Fitting a minibinder to an Acinetobacter DUF2218 protein

One histidine stands out on the DUF2218 domain-containing protein of Acinetobacter: projecting from a helix rich in basic residues, it is met by side chains from two helices of the starting 91-residue minibinder. All structures and binding outcomes described here come from computational prediction, not from measurement.

Target sequence: MMNSSAHIQTTQASRIAKRLLNHWKHKFDVVDNATLYQIMMPTATILLMPQTDELVVKIQVKDAATDLSYLEQVVLDHLSRMAQTELSAVWQHH

Starting binder: SEEEELPEMFIEIEEKINAGELEKAKKDAKKFLKKLKKKAKKKGKEKAVEIVKELQKELKKREATKEFFDELMHRIYKGVAEEVFPDFFKI

Backbone model:
Amino acid sequence: MMNSSAHIQTTQASRIAKRLLNHWKHKFDVVDNATLYQIMMPTATILLMPQTDELVVKIQVKDAATDLSYLEQVVLDHLSRMAQTELSAVWQHH
Amino acid sequence: SEEEELPEMFIEIEEKINAGELEKAKKDAKKFLKKLKKKAKKKGKEKAVEIVKELQKELKKREATKEFFDELMHRIYKGVAEEVFPDFFKI
């Protein structure tokens, strides 16, 4: 299955990851480990790994029919709202 | 911009709940529910309005605990937010 990752430059990585986890816990199962946040969607797992000057994001697709580009856009849009500013990501596929 | 105010308030309330700032969260939740009710009325979402009214009564009556606020925020999400807020809450 294709996976995607990005390194998002921010000094608020832990804050925005936690805010997103809190938002999505209403709809999906989540794992709240301060160094690794996980959101289990039916078709993908989203991994958020906060670092000092960046947030590392990974999207692990479970189903080849999953629209990865759509999910990348959804994740980035939500993170931007959590950060209260527009964020940029260059997605690398694996 | 007006469509983003309520989602941001929701997120900030949850942030305060998780930080243990429960009295601040209560103050913000009162303000949020008032605005949410007004928006739901404007959109003609009568069931959502009744849910908000019930939540306002509970917020007034119940002890301001993390467990209560977690329950409150989940009920807002499931019962009101998807009908009143922008697409941000649809996924």

That histidine is the target's His26, contacted by Phe10 and Glu14 from the binder's first helix and by His74 and Tyr77 from its fourth. The binder's Glu8 and Glu15 form salt bridges with target Arg19, while Ile11 rests against target Arg19 and Met82. The binder's terminal loop lays Phe88 and Phe89 against target His23 and Ile91 against target Val74. Every mutation is in the binder, and each candidate is built on and compared with the running best, initially the starting design.

The first candidate combines E12Q, F88K and I91A, and predicted affinity is about the same. Position 12, in the first helix, has little contact to lose. In the loop, Lys88 gives up the ring's packing on target His23 but still lies against target Arg81, and its backbone hydrogen bonds to both. Ala91 loses the isoleucine's hold on target Trp24, Val74 and His78. Gains and losses may cancel, and the starting design is kept.

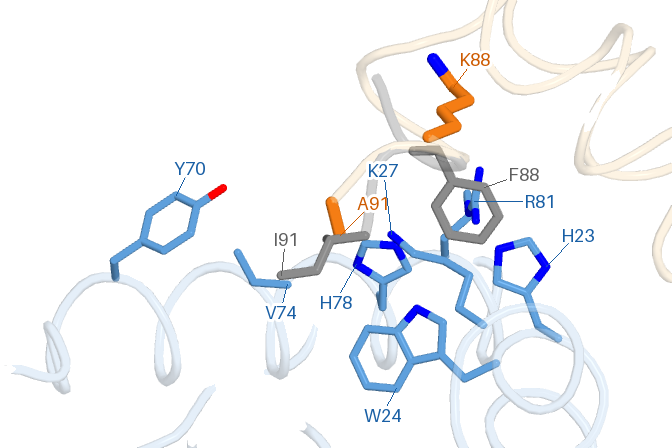
I91A and F88K near target His23, Trp24, Val74, His78 and Arg81, with old side chains gray, new ones orange and target residues blue. Throughout, dashed lines are the polar contacts of just the one model drawn; only those that persist from model to model count as bonds in the text.

With Y77F, in the fourth helix, the modelled interface improves. The tyrosine packed only on target His26, whereas the phenylalanine also reaches target His23 and Lys27. Removing the hydroxyl apparently lets the ring settle more fully among these side chains in this setting. This candidate becomes the running best.

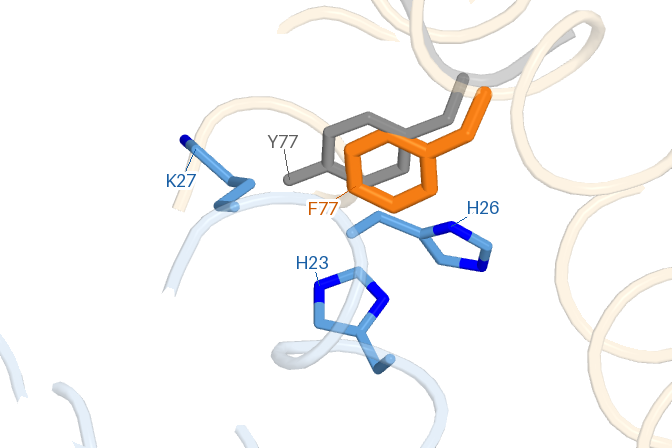
Y77F beside target His23, His26 and Lys27.

Together, E8D, F88Y and K90W are predicted to be very harmful, leaving no reliable bound arrangement. Aspartate shortens the side chain that paired with target Arg19, tyrosine adds a hydroxyl to the ring lying on target His23 and Arg81, and tryptophan puts bulk where the loop only grazed target Lys27. Any of these could be responsible, and none is kept.

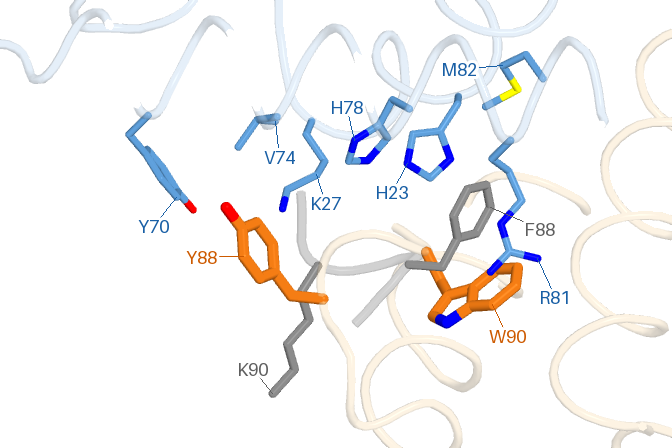
F88Y and K90W laid onto the earlier pose, near target His23, Lys27, His78 and Arg81.

For E8Y, E12Q and E82K, predicted affinity is lower. Tyr8 still leans on target Gln84 but cannot replace the glutamate's salt bridge with target Arg19. Binder positions 12 and 82 make little or no contact before or after. The lost ion pair is a plausible cause, though all three mutations remove negative charge from a binder facing a basic site. The candidate is dropped.

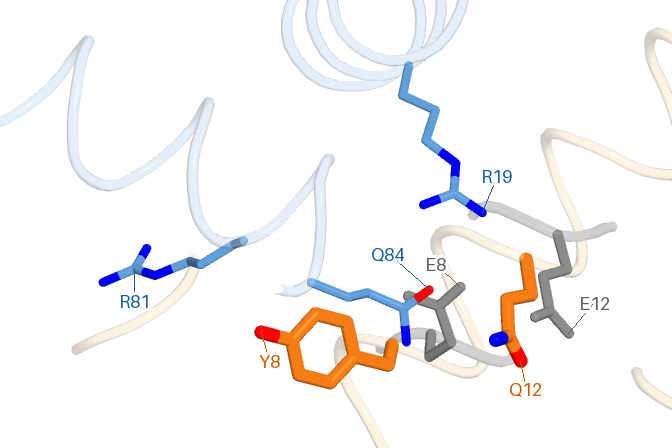
E8Y and E12Q near target Arg19, Arg81 and Gln84.

K39Y, in the second helix, is expected to help, and it joins the running best. Neither lysine nor tyrosine holds a steady contact with the target here. Elsewhere, binder Glu82 gains a salt bridge with target Lys27 and the backbone of Phe88 bonds to target His78, although binder Lys78 also comes close to the like charge of target Lys27. The benefit seems indirect, perhaps a small change in how the binder's helices sit.

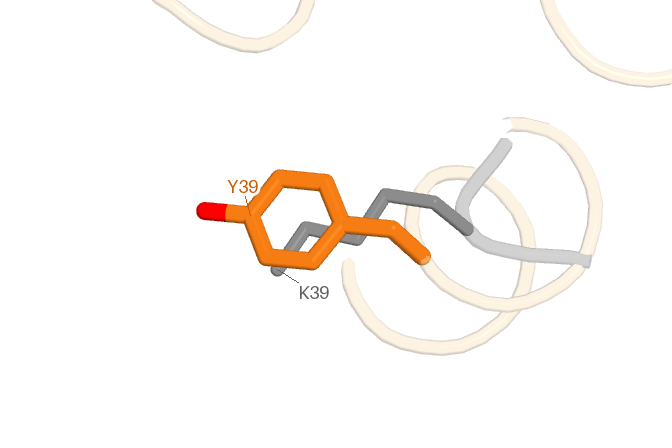
K39Y, with no target residue close enough to be drawn.

When F77Y restores the hydroxyl, the modelled interface deteriorates. The ring packs on target His23, His26 and Lys27 as before, but the hydroxyl gains no hydrogen bond to the target. Meanwhile target Lys27 loses its salt bridge with binder Glu82 and its bond to the backbone of binder Lys90. New packing by Ile91 on target Trp24 and Met41 evidently fails to compensate, so Phe77 stays.

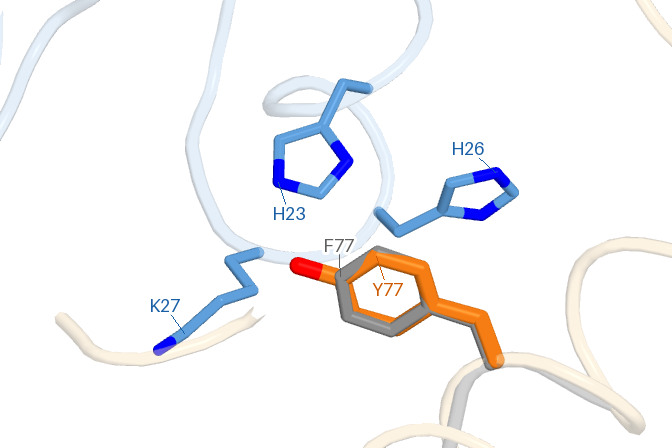
F77Y beside target His23, His26 and Lys27.

The combination of E15Q, E82K and I91M is expected to hurt badly, and no convincing complex emerges. Gln15 lacks the charge that paired with target Arg15 and Arg19, and Lys82 turns an attraction to target Lys27 into a likely repulsion. Methionine replaces the branched side chain resting on target Val74. The charge changes are natural suspects, but their effects cannot be separated, and all three mutations are discarded.

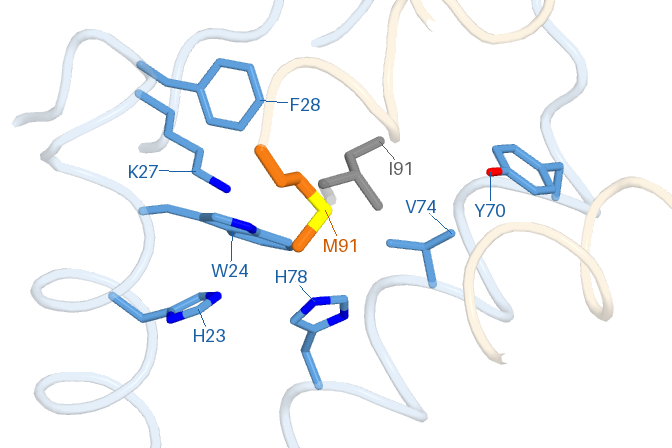
I91M near target Trp24, Lys27, Tyr70, Val74 and His78.

F88E on its own gives a much lower predicted affinity and is rejected. In the running best, the phenylalanine nestles among target His23, His78, Arg81 and Met82, with its backbone bonded to both histidines. The glutamate abandons this pocket for target Lys27. A basic neighborhood might seem to invite an acid, but a carboxylate is costly to strip of water and offers no flat face for packing.

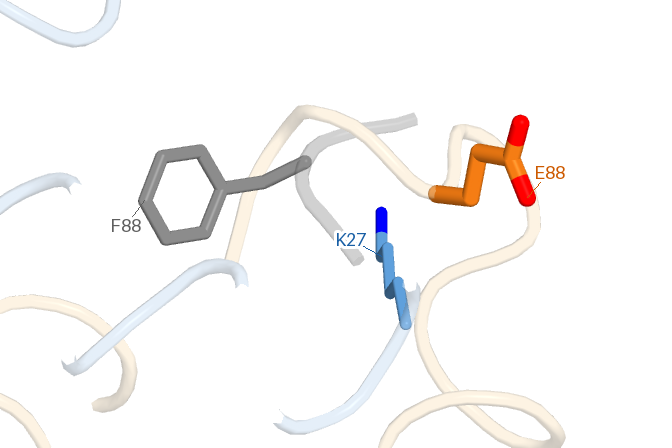
F88E near target Lys27, with the old binder laid onto the new pose.

K60E, in the third helix, is predicted to be harmless but brings no advantage. Neither residue engages the target, and new packing by binder Pro7 on target Arg81 makes no clear difference. Negative charge added away from the interface seems to count for little, and Lys60 is retained.

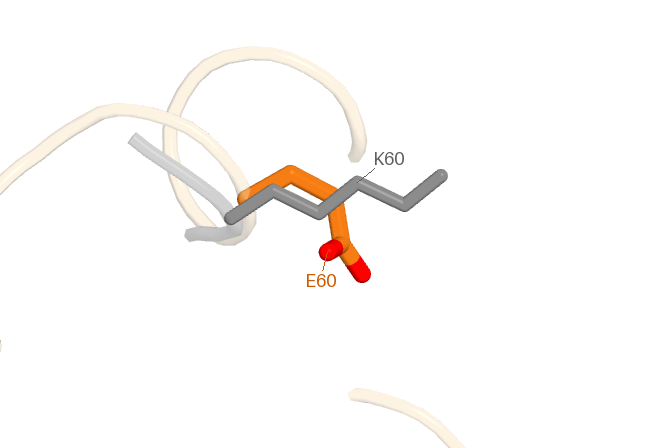
K60E, with no target residue near enough to show.

With F88Q, the modelled interface deteriorates sharply, to the point that the binder has no dependable placement. Glutamine is neutral, so the glutamate's charge is unlikely to be the whole problem at this position. Both residues remove the nonpolar ring from between the target's His23, His78, Arg81 and Met82. The running best keeps its phenylalanine.

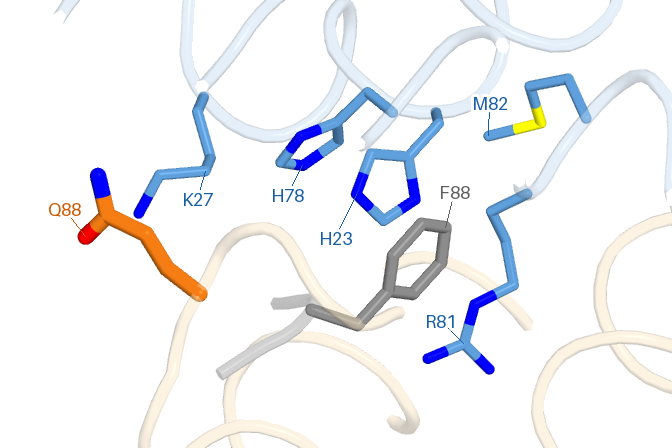
F88Q laid onto the earlier pose, among target His23, His78, Arg81 and Met82.

Predicted affinity is higher with E15D, F77Y and K78R, which together make the new running best. Asp15 keeps the salt bridge with target Arg19 while letting go of target Arg15. Tyr77 preserves the ring's packing and now hydrogen bonds to target His23. Where Lys78 sat uncomfortably near target Lys27, Arg78 bonds to the backbone of target His26. No single mutation can take the credit, but the contrast with F77Y alone suggests that the hydroxyl suits this site when its surroundings give it a partner.

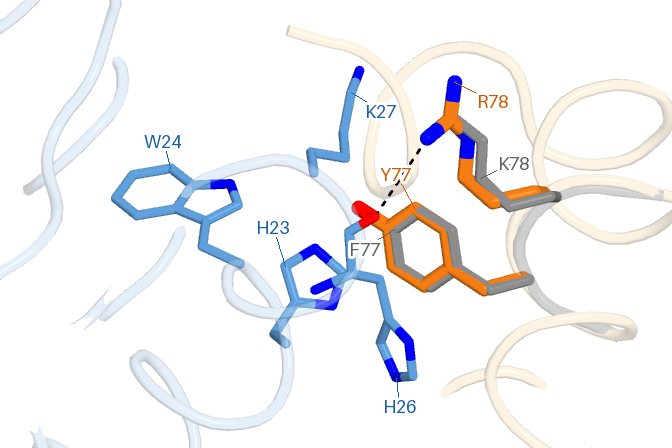
F77Y and K78R beside target His23, Trp24, His26 and Lys27.

P7L, I11T and F88E in combination are predicted to be strongly harmful and are not adopted. Leu7, in the first helix, packs on target Arg81, which the proline only brushed. The smaller, more polar Thr11 keeps target Arg19 but loses target Met82, and Glu88 retains only a glancing contact with target Arg81. Given its earlier effect alone, F88E could account for much of the damage.

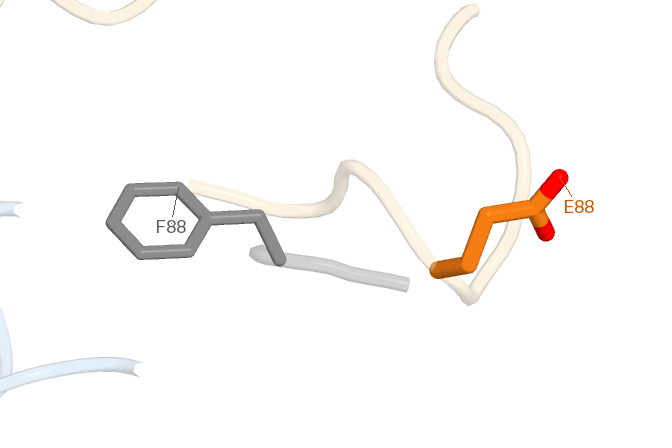
F88E with the old binder laid onto the new pose and no target residue close enough to be drawn.

Under I11T, A81L and F88E, the modelled interface deteriorates severely, and this set is also left behind. The binder shifts on the target. Thr11 now keeps target Met82 but loses target Arg19, while binder position 81, in the fourth helix, stays out of contact. Glu88 forms a salt bridge with target Lys27, but binder Tyr77 and Phe89 both stop packing on target His23. A new ion pair appears to be poor payment for that aromatic packing.

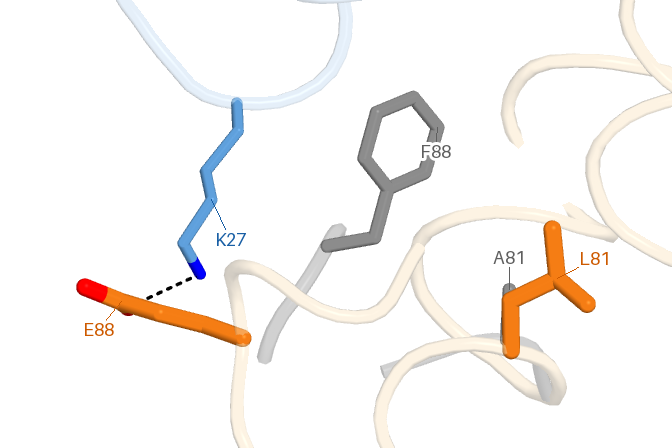
F88E and A81L with target Lys27, the old binder laid onto the new pose.

A candidate carrying P7L, I11T and I51V has far lower predicted affinity and is set aside. Neither Leu7 nor Val51, in the third helix, holds the target, and Thr11 again loses target Met82. Hydrogen bonds from binder Glu8 to target Gln84 and from the Phe88 backbone to target His23 also vanish. Threonine never spans both of the isoleucine's partners, which makes it a likely contributor, although I11T is not tested alone.

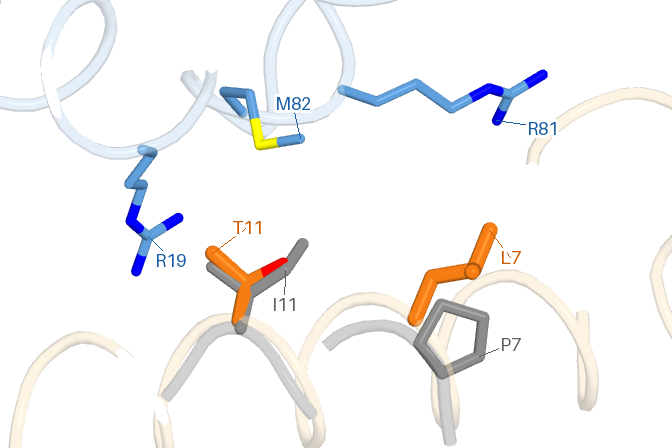
I11T and P7L near target Arg19, Arg81 and Met82.

E14S, Y77L and I91V are jointly expected to hurt a great deal, with no trustworthy complex predicted. Serine is probably too short to reproduce the glutamate's hydrogen bond to target His26. Leucine lacks both the ring and the hydroxyl that engaged target His23, and valine offers less surface to target Val74. Several contacts are put at risk at once, so blame cannot be assigned, and the running best stands.

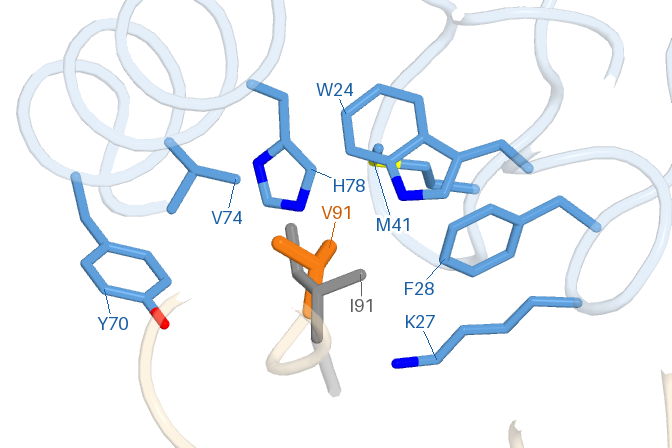
I91V near target Trp24, Phe28, Tyr70, Val74 and His78.

F88H is predicted to be harmful, though less so than glutamate or glutamine, and is not kept. Histidine preserves the backbone bond to target His23 and the packing on target Arg81, but no longer packs on target His23, His78 or Met82. A smaller, more polar ring seems to do only part of the phenylalanine's job.

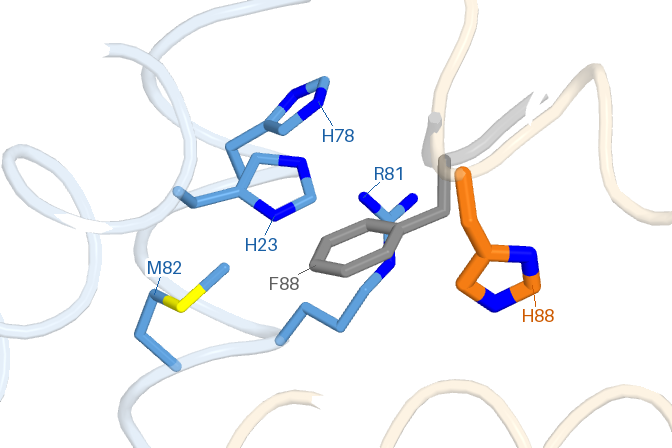
F88H among target His23, His78, Arg81 and Met82.

With N18L, in the first helix, predicted affinity is much lower. The asparagine lay at the rim, just skimming target Asn22 and Lys25. The leucine packs on target Asn22, and binder Ile91 gains packing on target Lys27 and Met41. These added contacts do not explain the loss, though a nonpolar group may be ill suited to so polar an edge. Asn18 remains.

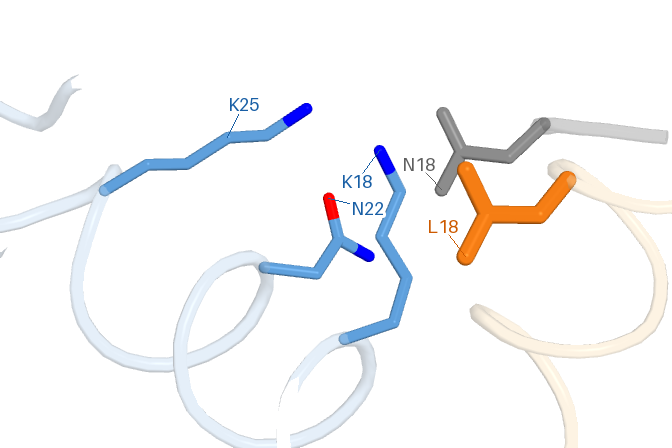
N18L near target Lys18, Asn22 and Lys25.

F88E, made alone on the present running best, is again expected to hurt severely and is rejected. The glutamate finds no lasting partner in place of the ring's pocket, and binder Ile91 slips off target Val74 as well. This suggests that Phe88 helps position the rest of the terminal loop.

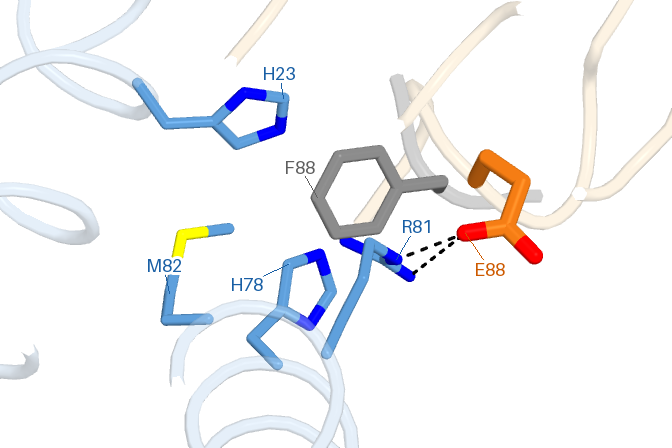
F88E beside target His23, His78, Arg81 and Met82.

F32L leaves the modelled interface essentially unchanged. This position in the second helix has no steady contact with the target in either form, and one nonpolar residue apparently stands in for the other. The running best is left as it is.

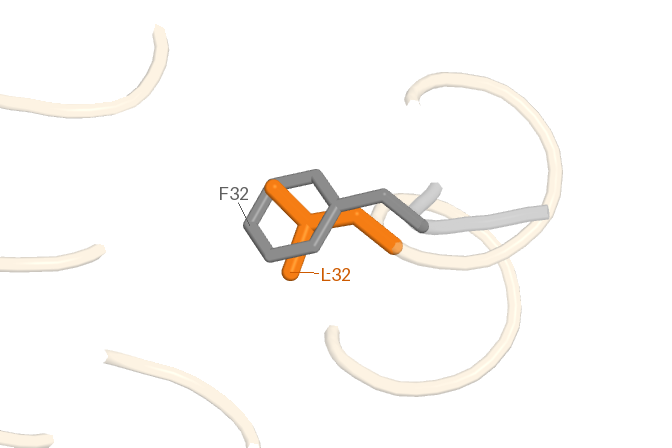
F32L, with no target residue within drawing range.

The best design overall is therefore the one produced by E15D, F77Y and K78R. It differs from the start by E15D, K39Y and K78R, position 77 having returned to tyrosine. Its interface is predicted with confidence, and its modelled binding is far better than that of the starting design.

Final binder: SEEEELPEMFIEIEDKINAGELEKAKKDAKKFLKKLKKYAKKKGKEKAVEIVKELQKELKKREATKEFFDELMHRIYRGVAEEVFPDFFKI

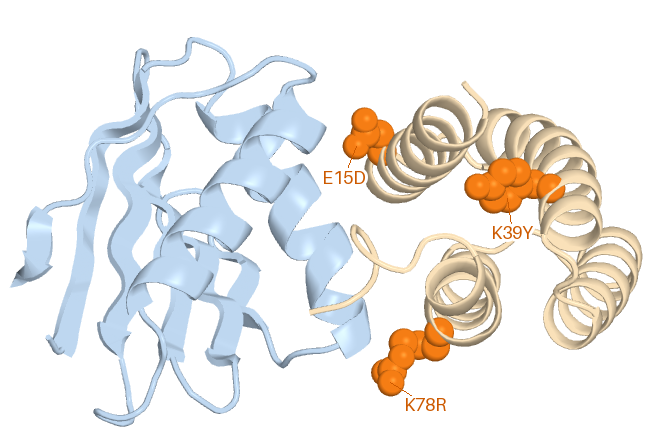
The final complex, with the target pale blue, the binder pale orange and side chains that differ from the start shown as orange spheres.

For this target, the predictions most clearly favor phenylalanine at binder position 88, filling the pocket formed by target His23, His78, Arg81 and Met82. Glutamate, glutamine and histidine are disfavored there, and lysine is tolerated only in one early combination. They also favor an aromatic ring at binder position 77 against target His23, His26 and Lys27, with tyrosine suitable when its hydroxyl finds a hydrogen bond. Around target His26, the favored design offers polar contacts from Glu14, His74 and Arg78.

On less direct evidence, the predictions favor keeping acids at binder positions 8 and 15, near target Gln84 and Arg19, and isoleucines at positions 11 and 91, against target Met82 and Val74. They argue against leucine at rim position 18, against removing acids that face the basic site, and against trading aromatic packing for a salt bridge. Away from the interface, binder positions 32 and 60 accept the substitutions tried, while tyrosine at position 39 is predicted to help without steadily touching the target.